# A minibinder for Aste57867_10850 from Aphanomyces

The starting design is a 66-residue minibinder that lays a strand and a helix against the Aphanomyces protein Aste57867_10850.

Target sequence: MFAKQYNNTAATFVFGWNNFLCPSSWLQQTITMRPNLLLHPTQRSLLDAIDTSIVTVLSQARSLGSVVVVYDDSMSQLEQLCTYYFPQCTRLFCAASDIAFVPHTPHGLNAIHQTKAMVFGASSLRQNCICVAPDAVRRGKFVSTPTAWPSMAQVLHHLSVLGQGLLSHVAQYHAALDICL

Starting design: GEIERFFSVRILDGGDLRVTRFYNAPGETDEASRRARYAEMLRIVAFLLRAQPTWRLSSIEYIVQN

Computed backbone of the complex, before any changes:
Amino acid sequence: MFAKQYNNTAATFVFGWNNFLCPSSWLQQTITMRPNLLLHPTQRSLLDAIDTSIVTVLSQARSLGSVVVVYDDSMSQLEQLCTYYFPQCTRLFCAASDIAFVPHTPHGLNAIHQTKAMVFGASSLRQNCICVAPDAVRRGKFVSTPTAWPSMAQVLHHLSVLGQGLLSHVAQYHAALDICL
Amino acid sequence: GEIERFFSVRILDGGDLRVTRFYNAPGETDEASRRARYAEMLRIVAFLLRAQPTWRLSSIEYIVQN
């Protein structure tokens, strides 16, 4: 008997991977321009900090409710990226982590639609994710950033803000909200 | 009935927090609920200002939403 499977009223945290948790456009551009890239020690240090910050934020979210991560490309590309650049994040793929990874497609997003989702991600994710909310309340709780192609430092900055306890404040707020970091 | 209370926060390039509150004008019927939502909003704003000491509150605006 899976007790968690019967609690449909639990809050759900939805995070965009691309350009919110991960500076994915910046990394892809960097890899494309320098295919045999040996990262500068400063770049490795920032990626390590981002790696730790992703795990911290997602762990905090999981302590508060269900967690979904939405990715744009393929799961195998995501796993390969984490193996090379975010090794701590590779543990998030284990069943014990209880984090769902969902493709950014209509089918993948449909399951999220039926929960009280709080959305953290790029504005395109916000447009495609719908929180289940009381009929009288404007839909959704959204945390976003204005930068389409964030740098490593920008990603680390908003992850730092998230990791300091913002998730619990967002979960506790009794109406719609929109925080643009 | 239930008054929809929505707010947004935008951190501008200089670290200025612009806070906007939205009301559904036809549904505004309960002062205690309005105060509670304002207090909840202020807790989030206070959190953001503590999390990043270089940020500052520049404005709180009110918009009636139809």

The binder's first strand pairs with the target's L177–C180 strand through backbone hydrogen bonds from F7, V9 and I11. Along the binder's helix, E40 hydrogen-bonds to target H174, while I44, F47 and L48 cover a surface around target L166, H169 and Y173. Just beyond, binder Q52 and W55 meet target H157.

All structures and effects described here come from computation, not experiment. Each design is compared with the parent sequence, the best one up to that point. Mutated positions always belong to the binder.

## E4Q, L48M and Q52M

With E4Q, L48M and Q52M, predicted binding is greatly reduced. No reliable binding mode emerges. In the parent, E4 touches target V137, L48 rests on L166, and Q52 hydrogen-bonds to H157. Methionine is a poor substitute for that polar amide, although any of the mutations could be responsible.

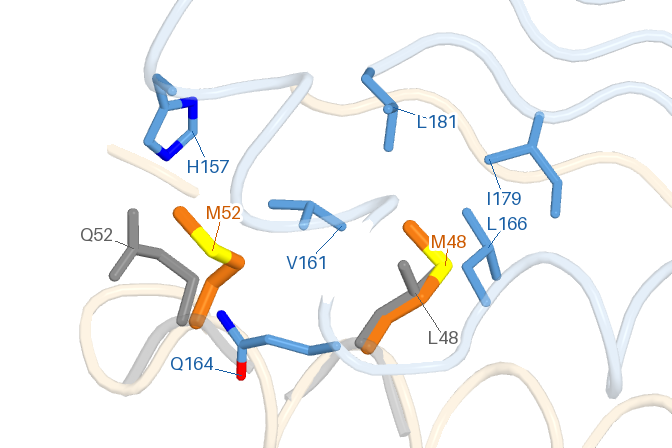
Q52M and L48M are overlaid on the parent's pose near target H157 and L166, with old side chains gray, new ones orange and target residues blue. Each close-up shows one of several predicted models, with close polar atoms joined by dashes; only those that persist from model to model count as bonds in the text.

## S8K, Q52L and Q65E

The design carrying S8K, Q52L and Q65E ranks far worse. Its placement is uncertain. Leucine cannot supply Q52's hydrogen bond to target H157, and lysine puts a long chain where S8 meets target D178. Q65 has no lasting contact to lose. The starting design remains the parent.

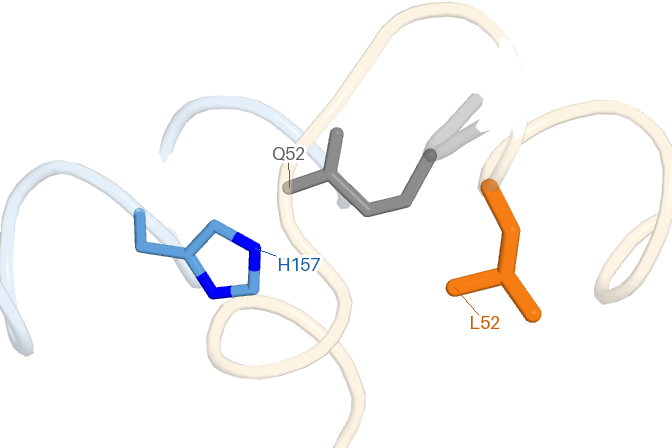
Q52L is overlaid on the parent's pose beside target H157.

## M41Q, R43K and L48A

M41Q, R43K and L48A together are predicted to weaken binding greatly. The model cannot settle on a complex. M41 and R43 only graze target Y173 and H169, so a plausible cause is that alanine is too short to cover L166.

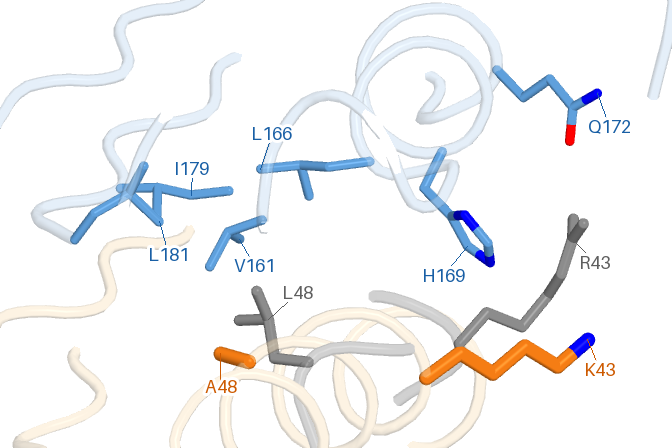
L48A and R43K are shown with target L166, H169 and I179.

## E40L, R43Q and Q52M

The modelled interaction gets much weaker with E40L, R43Q and Q52M. No dependable pose remains. Nonpolar side chains replace both E40, which hydrogen-bonds to the side chain and backbone of target H174, and Q52, the partner of H157. Losing these polar anchors probably matters more than changing the peripheral R43.

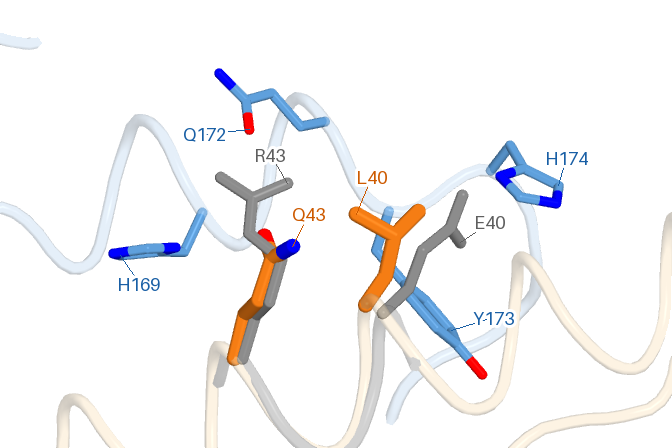
E40L and R43Q appear with target H169, Y173 and H174.

## F7W, S8H and R37V

A design with F7W, S8H and R37V ranks worse. Its position on the target is unresolved. In the parent, F7 lies against target Y173 and L177, S8 against D178, and R37 against H174. Larger rings may crowd the strand pairing, and valine may fall short of H174.

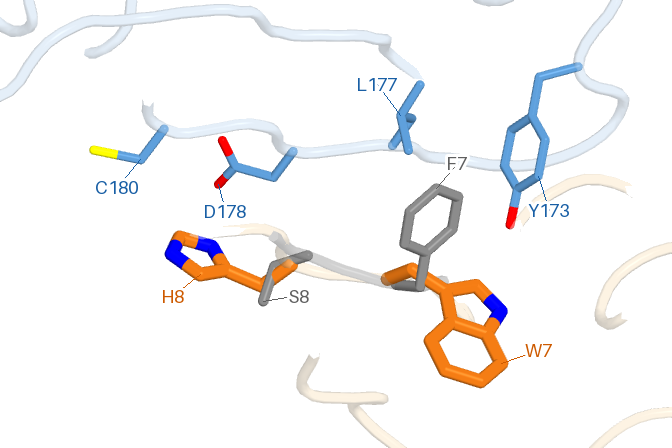
F7W and S8H are drawn with target Y173, L177 and D178.

## E4I, M41I and F47I

Combining E4I, M41I and F47I reduces predicted binding sharply. The binder finds no convincing seat. E4 and M41 make limited contact, whereas F47 spreads over target Q164, G165, L166 and H169. A smaller, branched isoleucine would probably cover this patch poorly.

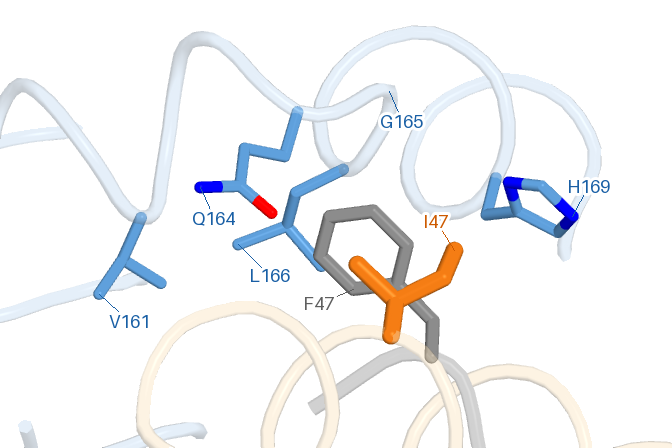
F47I is shown with target Q164, G165, L166 and H169.

## E4A, F6V and F47R

With E4A, F6V and F47R, the binder is predicted to bind far more weakly. No clear pose is obtained. The side chains touching target V137 and A176 both shrink, and a flexible, charged arginine replaces the ring over L166, where burying a charge could be costly.

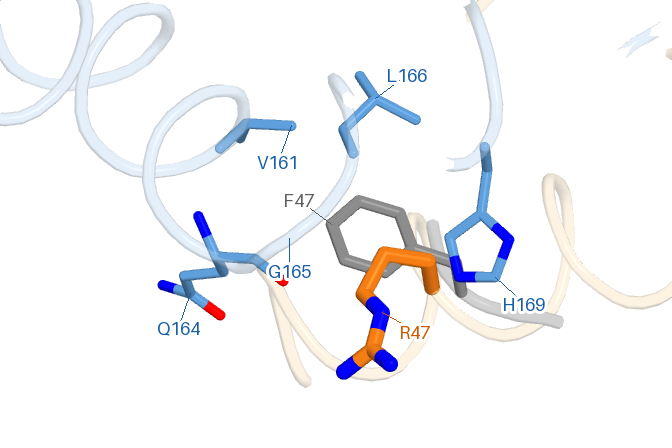
F47R appears with target G165, L166 and H169.

## E4D, F6L and L48T

The combination of E4D, F6L and L48T ranks far worse. The docking is again uncertain. Threonine offers target L166 less nonpolar surface than leucine does, but the smaller side chains facing V137 and A176 may also contribute.

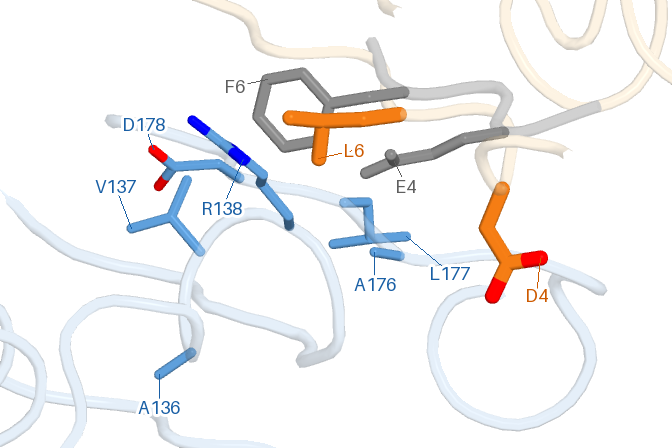
F6L and E4D are drawn near target V137, R138 and A176.

## E4Q, F6Y and F47L

Predicted binding is reduced by E4Q, F6Y and F47L. Here the complex can be inspected. Y6 keeps the contact with target A176, while Q4 leaves V137 and only brushes R138 and A176. L47 still covers G165, L166 and H169 but misses Q164.

Elsewhere, binder R10 gains a salt bridge to D178 and A51 meets V161, but E40 loses its close fit against H174 and its hydrogen bond to that backbone. The losses apparently outweigh the gains, and the starting design stays the parent.

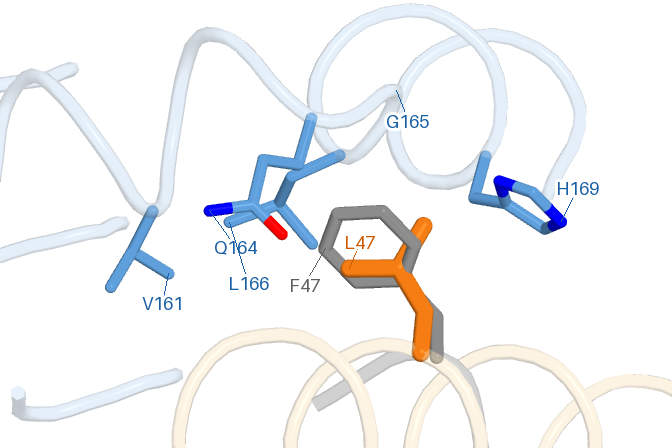
F47L is shown with target Q164, G165, L166 and H169.

## R10P, T20S and A46R

The design with R10P, T20S and A46R ranks far better. The binder shifts, and its second strand takes over the pairing with the target. F7 leaves target Y173, L177 and D178, and binder R21 now hydrogen-bonds backbone to backbone with D178, despite lying near the like charge of target R126. S20 bonds to the backbone of C180, and binder R18 replaces R10 against that residue. Neither P10 nor R46 makes a lasting contact.

Proline lacks a backbone NH and suits regular strands poorly, so it may disfavor the old arrangement, though its effect is not isolated. All three mutations are carried forward.

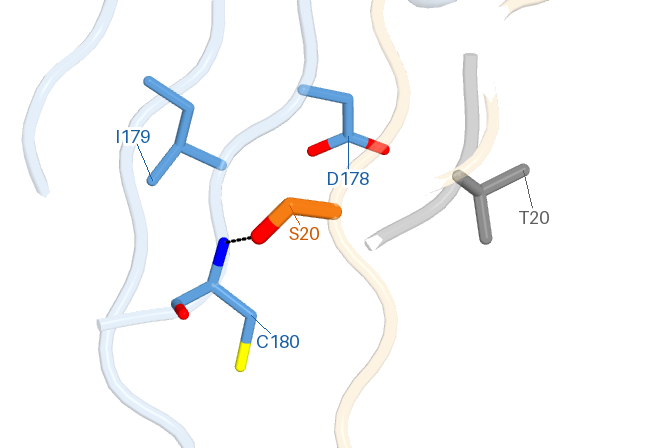
T20S is shown with target D178, I179 and C180, with the earlier binder overlaid on the new pose.

## S20N and L48Y

S20N with L48Y is predicted to weaken binding severely. The complex is no longer well defined. Asparagine may not reproduce serine's short hydrogen bond to the target C180 backbone. Tyrosine also brings bulk and a hydroxyl to the spot where L48 now meets target L166 and I179.

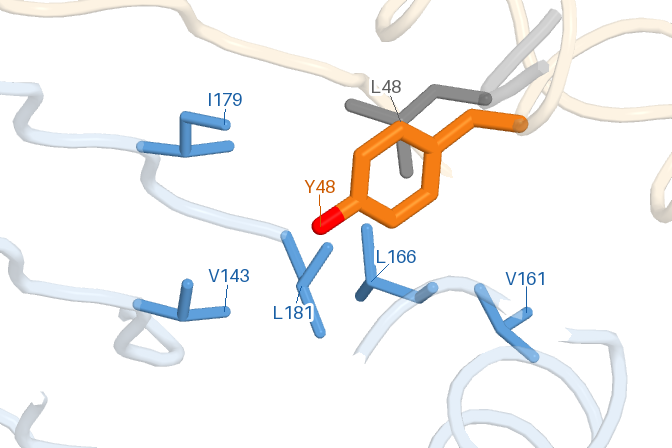
L48Y appears among target V161, L166, I179 and L181.

## Y23F, R37S and L48I

With Y23F, R37S and L48I, the modelled interaction gets much weaker. F23 keeps the backbone hydrogen bonds to target Y173 and A176 but trades contact with R138 for L177. S37 hydrogen-bonds to H174, yet gives up arginine's packing against Y173 and H174. I48 retains L166 and I179 and adds L181. The lost packing may matter, but these modest changes do not clearly explain so large a drop.

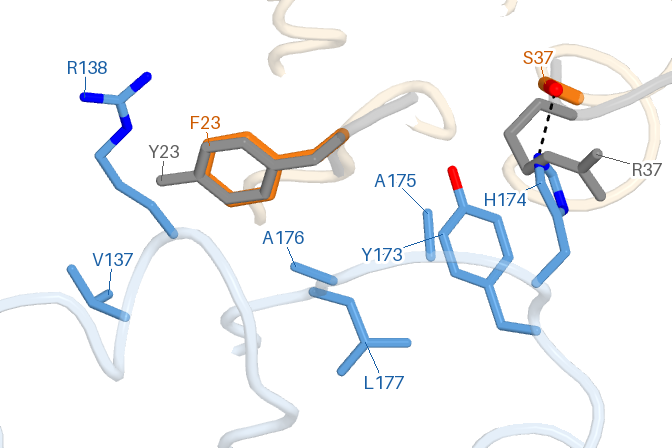
Y23F and R37S are drawn with target R138, Y173, H174 and A176.

## S8L, V19I and G27D

Predicted binding is greatly improved by S8L, V19I and G27D. Positions 8 and 27 have no lasting target contact before or after, and I19, like valine, only skims target D178 and C180. The gains lie elsewhere: binder E4 forms a salt bridge with target R138, and Y23 reaches V137. The mutations may act indirectly through the binder's own fold. This design becomes the parent sequence.

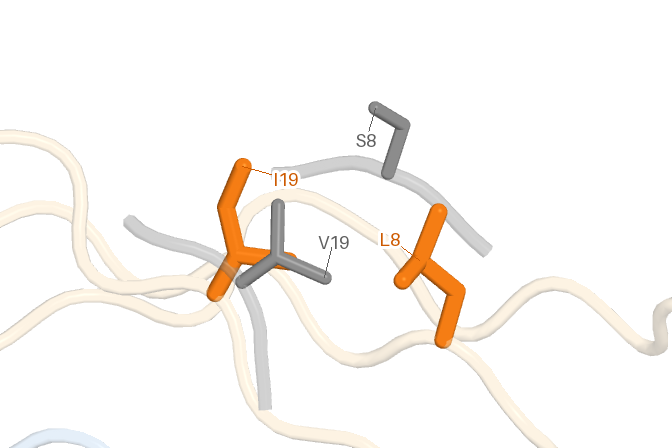
V19I and S8L are shown, with no target residue close enough to draw.

## E4S, F22W and L48F

The design bearing E4S, F22W and L48F ranks far worse. It lacks a trustworthy pose. Serine cannot keep the salt bridge to target R138. F22 nestles against target Y173, L177 and I179, and L48 against L166, so enlarging both may overfill the nonpolar center of the interface.

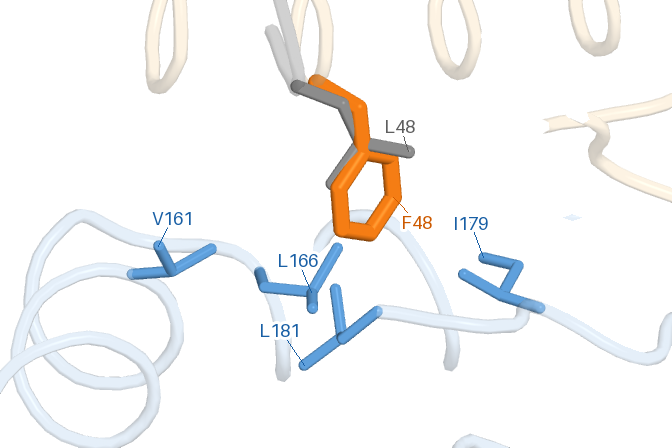
L48F is overlaid on the parent's pose among target V161, L166 and I179.

## I19L and W55R

I19L and W55R are predicted to strengthen binding. Position 19 remains at the fringe of target D178 and C180. Where tryptophan leans on target L181, arginine hydrogen-bonds to its backbone, suggesting that a donor suits this end of the chain. Binder E2 also gains a salt bridge to target R139, while Y23 loses V137. Both mutations are kept.

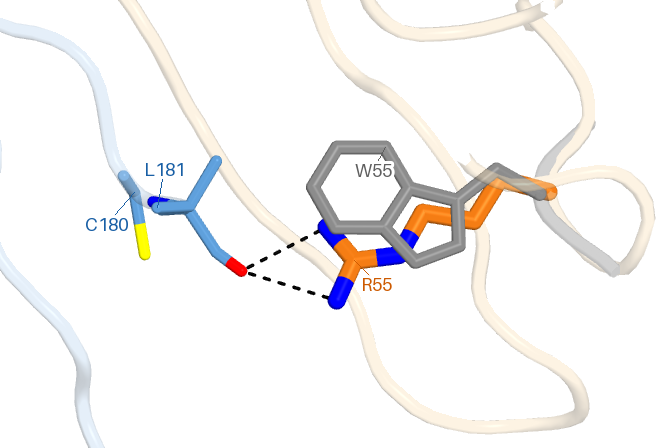
W55R appears beside target C180 and L181.

## R21K, I44V and F47H

With R21K, I44V and F47H, predicted binding is much reduced. The binder's placement becomes unreliable. R21 pairs with target D178 through its backbone, which lysine could also do. Likelier causes are the shorter valine against H169 and Y173, and the polar histidine on the patch spanning V161, L166 and H169.

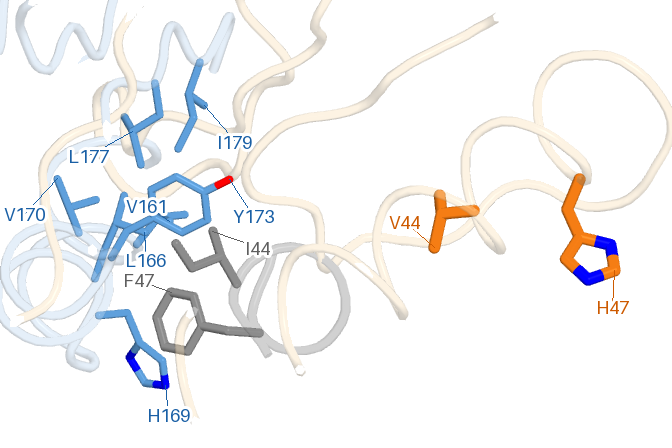
F47H and I44V are overlaid on the parent's pose near target L166, H169 and Y173.

## P10E, R55F and Q65R

A design with P10E, R55F and Q65R is predicted to bind far more weakly. Positions 10 and 65 still make no lasting contact, and F55 cannot keep the hydrogen bond to target L181. The salt bridges from binder E2 to target R139 and from E4 to R138 also disappear, while binder R21 lies near the like-charged R126. A new contact between binder R18 and L181 evidently does not compensate.

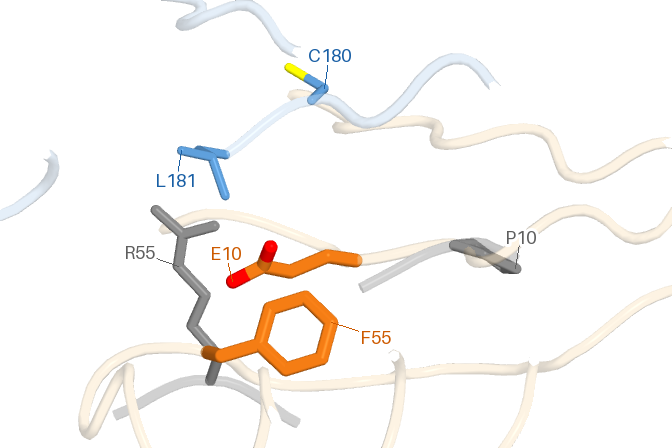
R55F and P10E are shown with target C180 and L181.

## What the target wants from a binder

The best design carries S8L, R10P, V19L, T20S, G27D, A46R and W55R. It ranks far better than the start, and its interface is predicted with confidence.

Final design: GEIERFFLVPILDGGDLRLSRFYNAPDETDEASRRARYAEMLRIVRFLLRAQPTRRLSSIEYIVQN

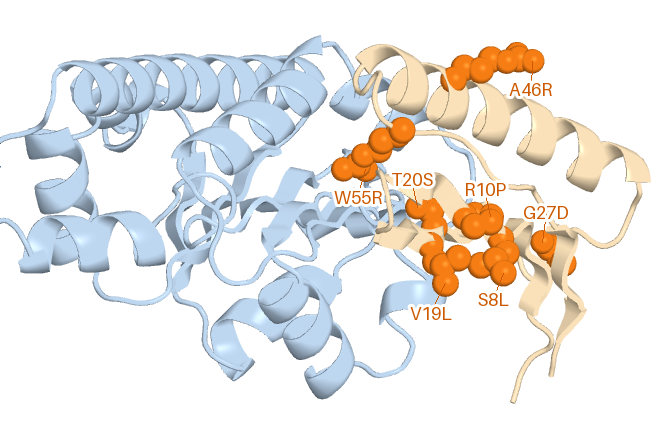
The final complex shows the target in pale blue and the binder in pale orange, with side chains that differ from the start as orange spheres.

The predictions favor a binder that pairs its second strand with the end of the target chain. R21 and Y23 bond backbone to backbone with target D178 and A176, and a small hydroxyl at position 20 reaches the C180 backbone. Binder F22, I44, F47 and L48 supply a closely fitted nonpolar surface for target L166, H169, Y173, L177 and I179.

Around this core, the predictions favor acids at positions 2 and 4 facing target R138 and R139, glutamate at 40 for H174, glutamine at 52 for H157, and arginines at 18 and 55 for the L181 backbone.

Because mutations always come in groups, single-position preferences remain inferences. Still, every design that replaces F47 or L48 ranks worse, even with a similar side chain. The predictions argue against resizing the nonpolar core, adding polarity to it, or exchanging the surrounding hydrogen bonds and salt bridges for nonpolar side chains.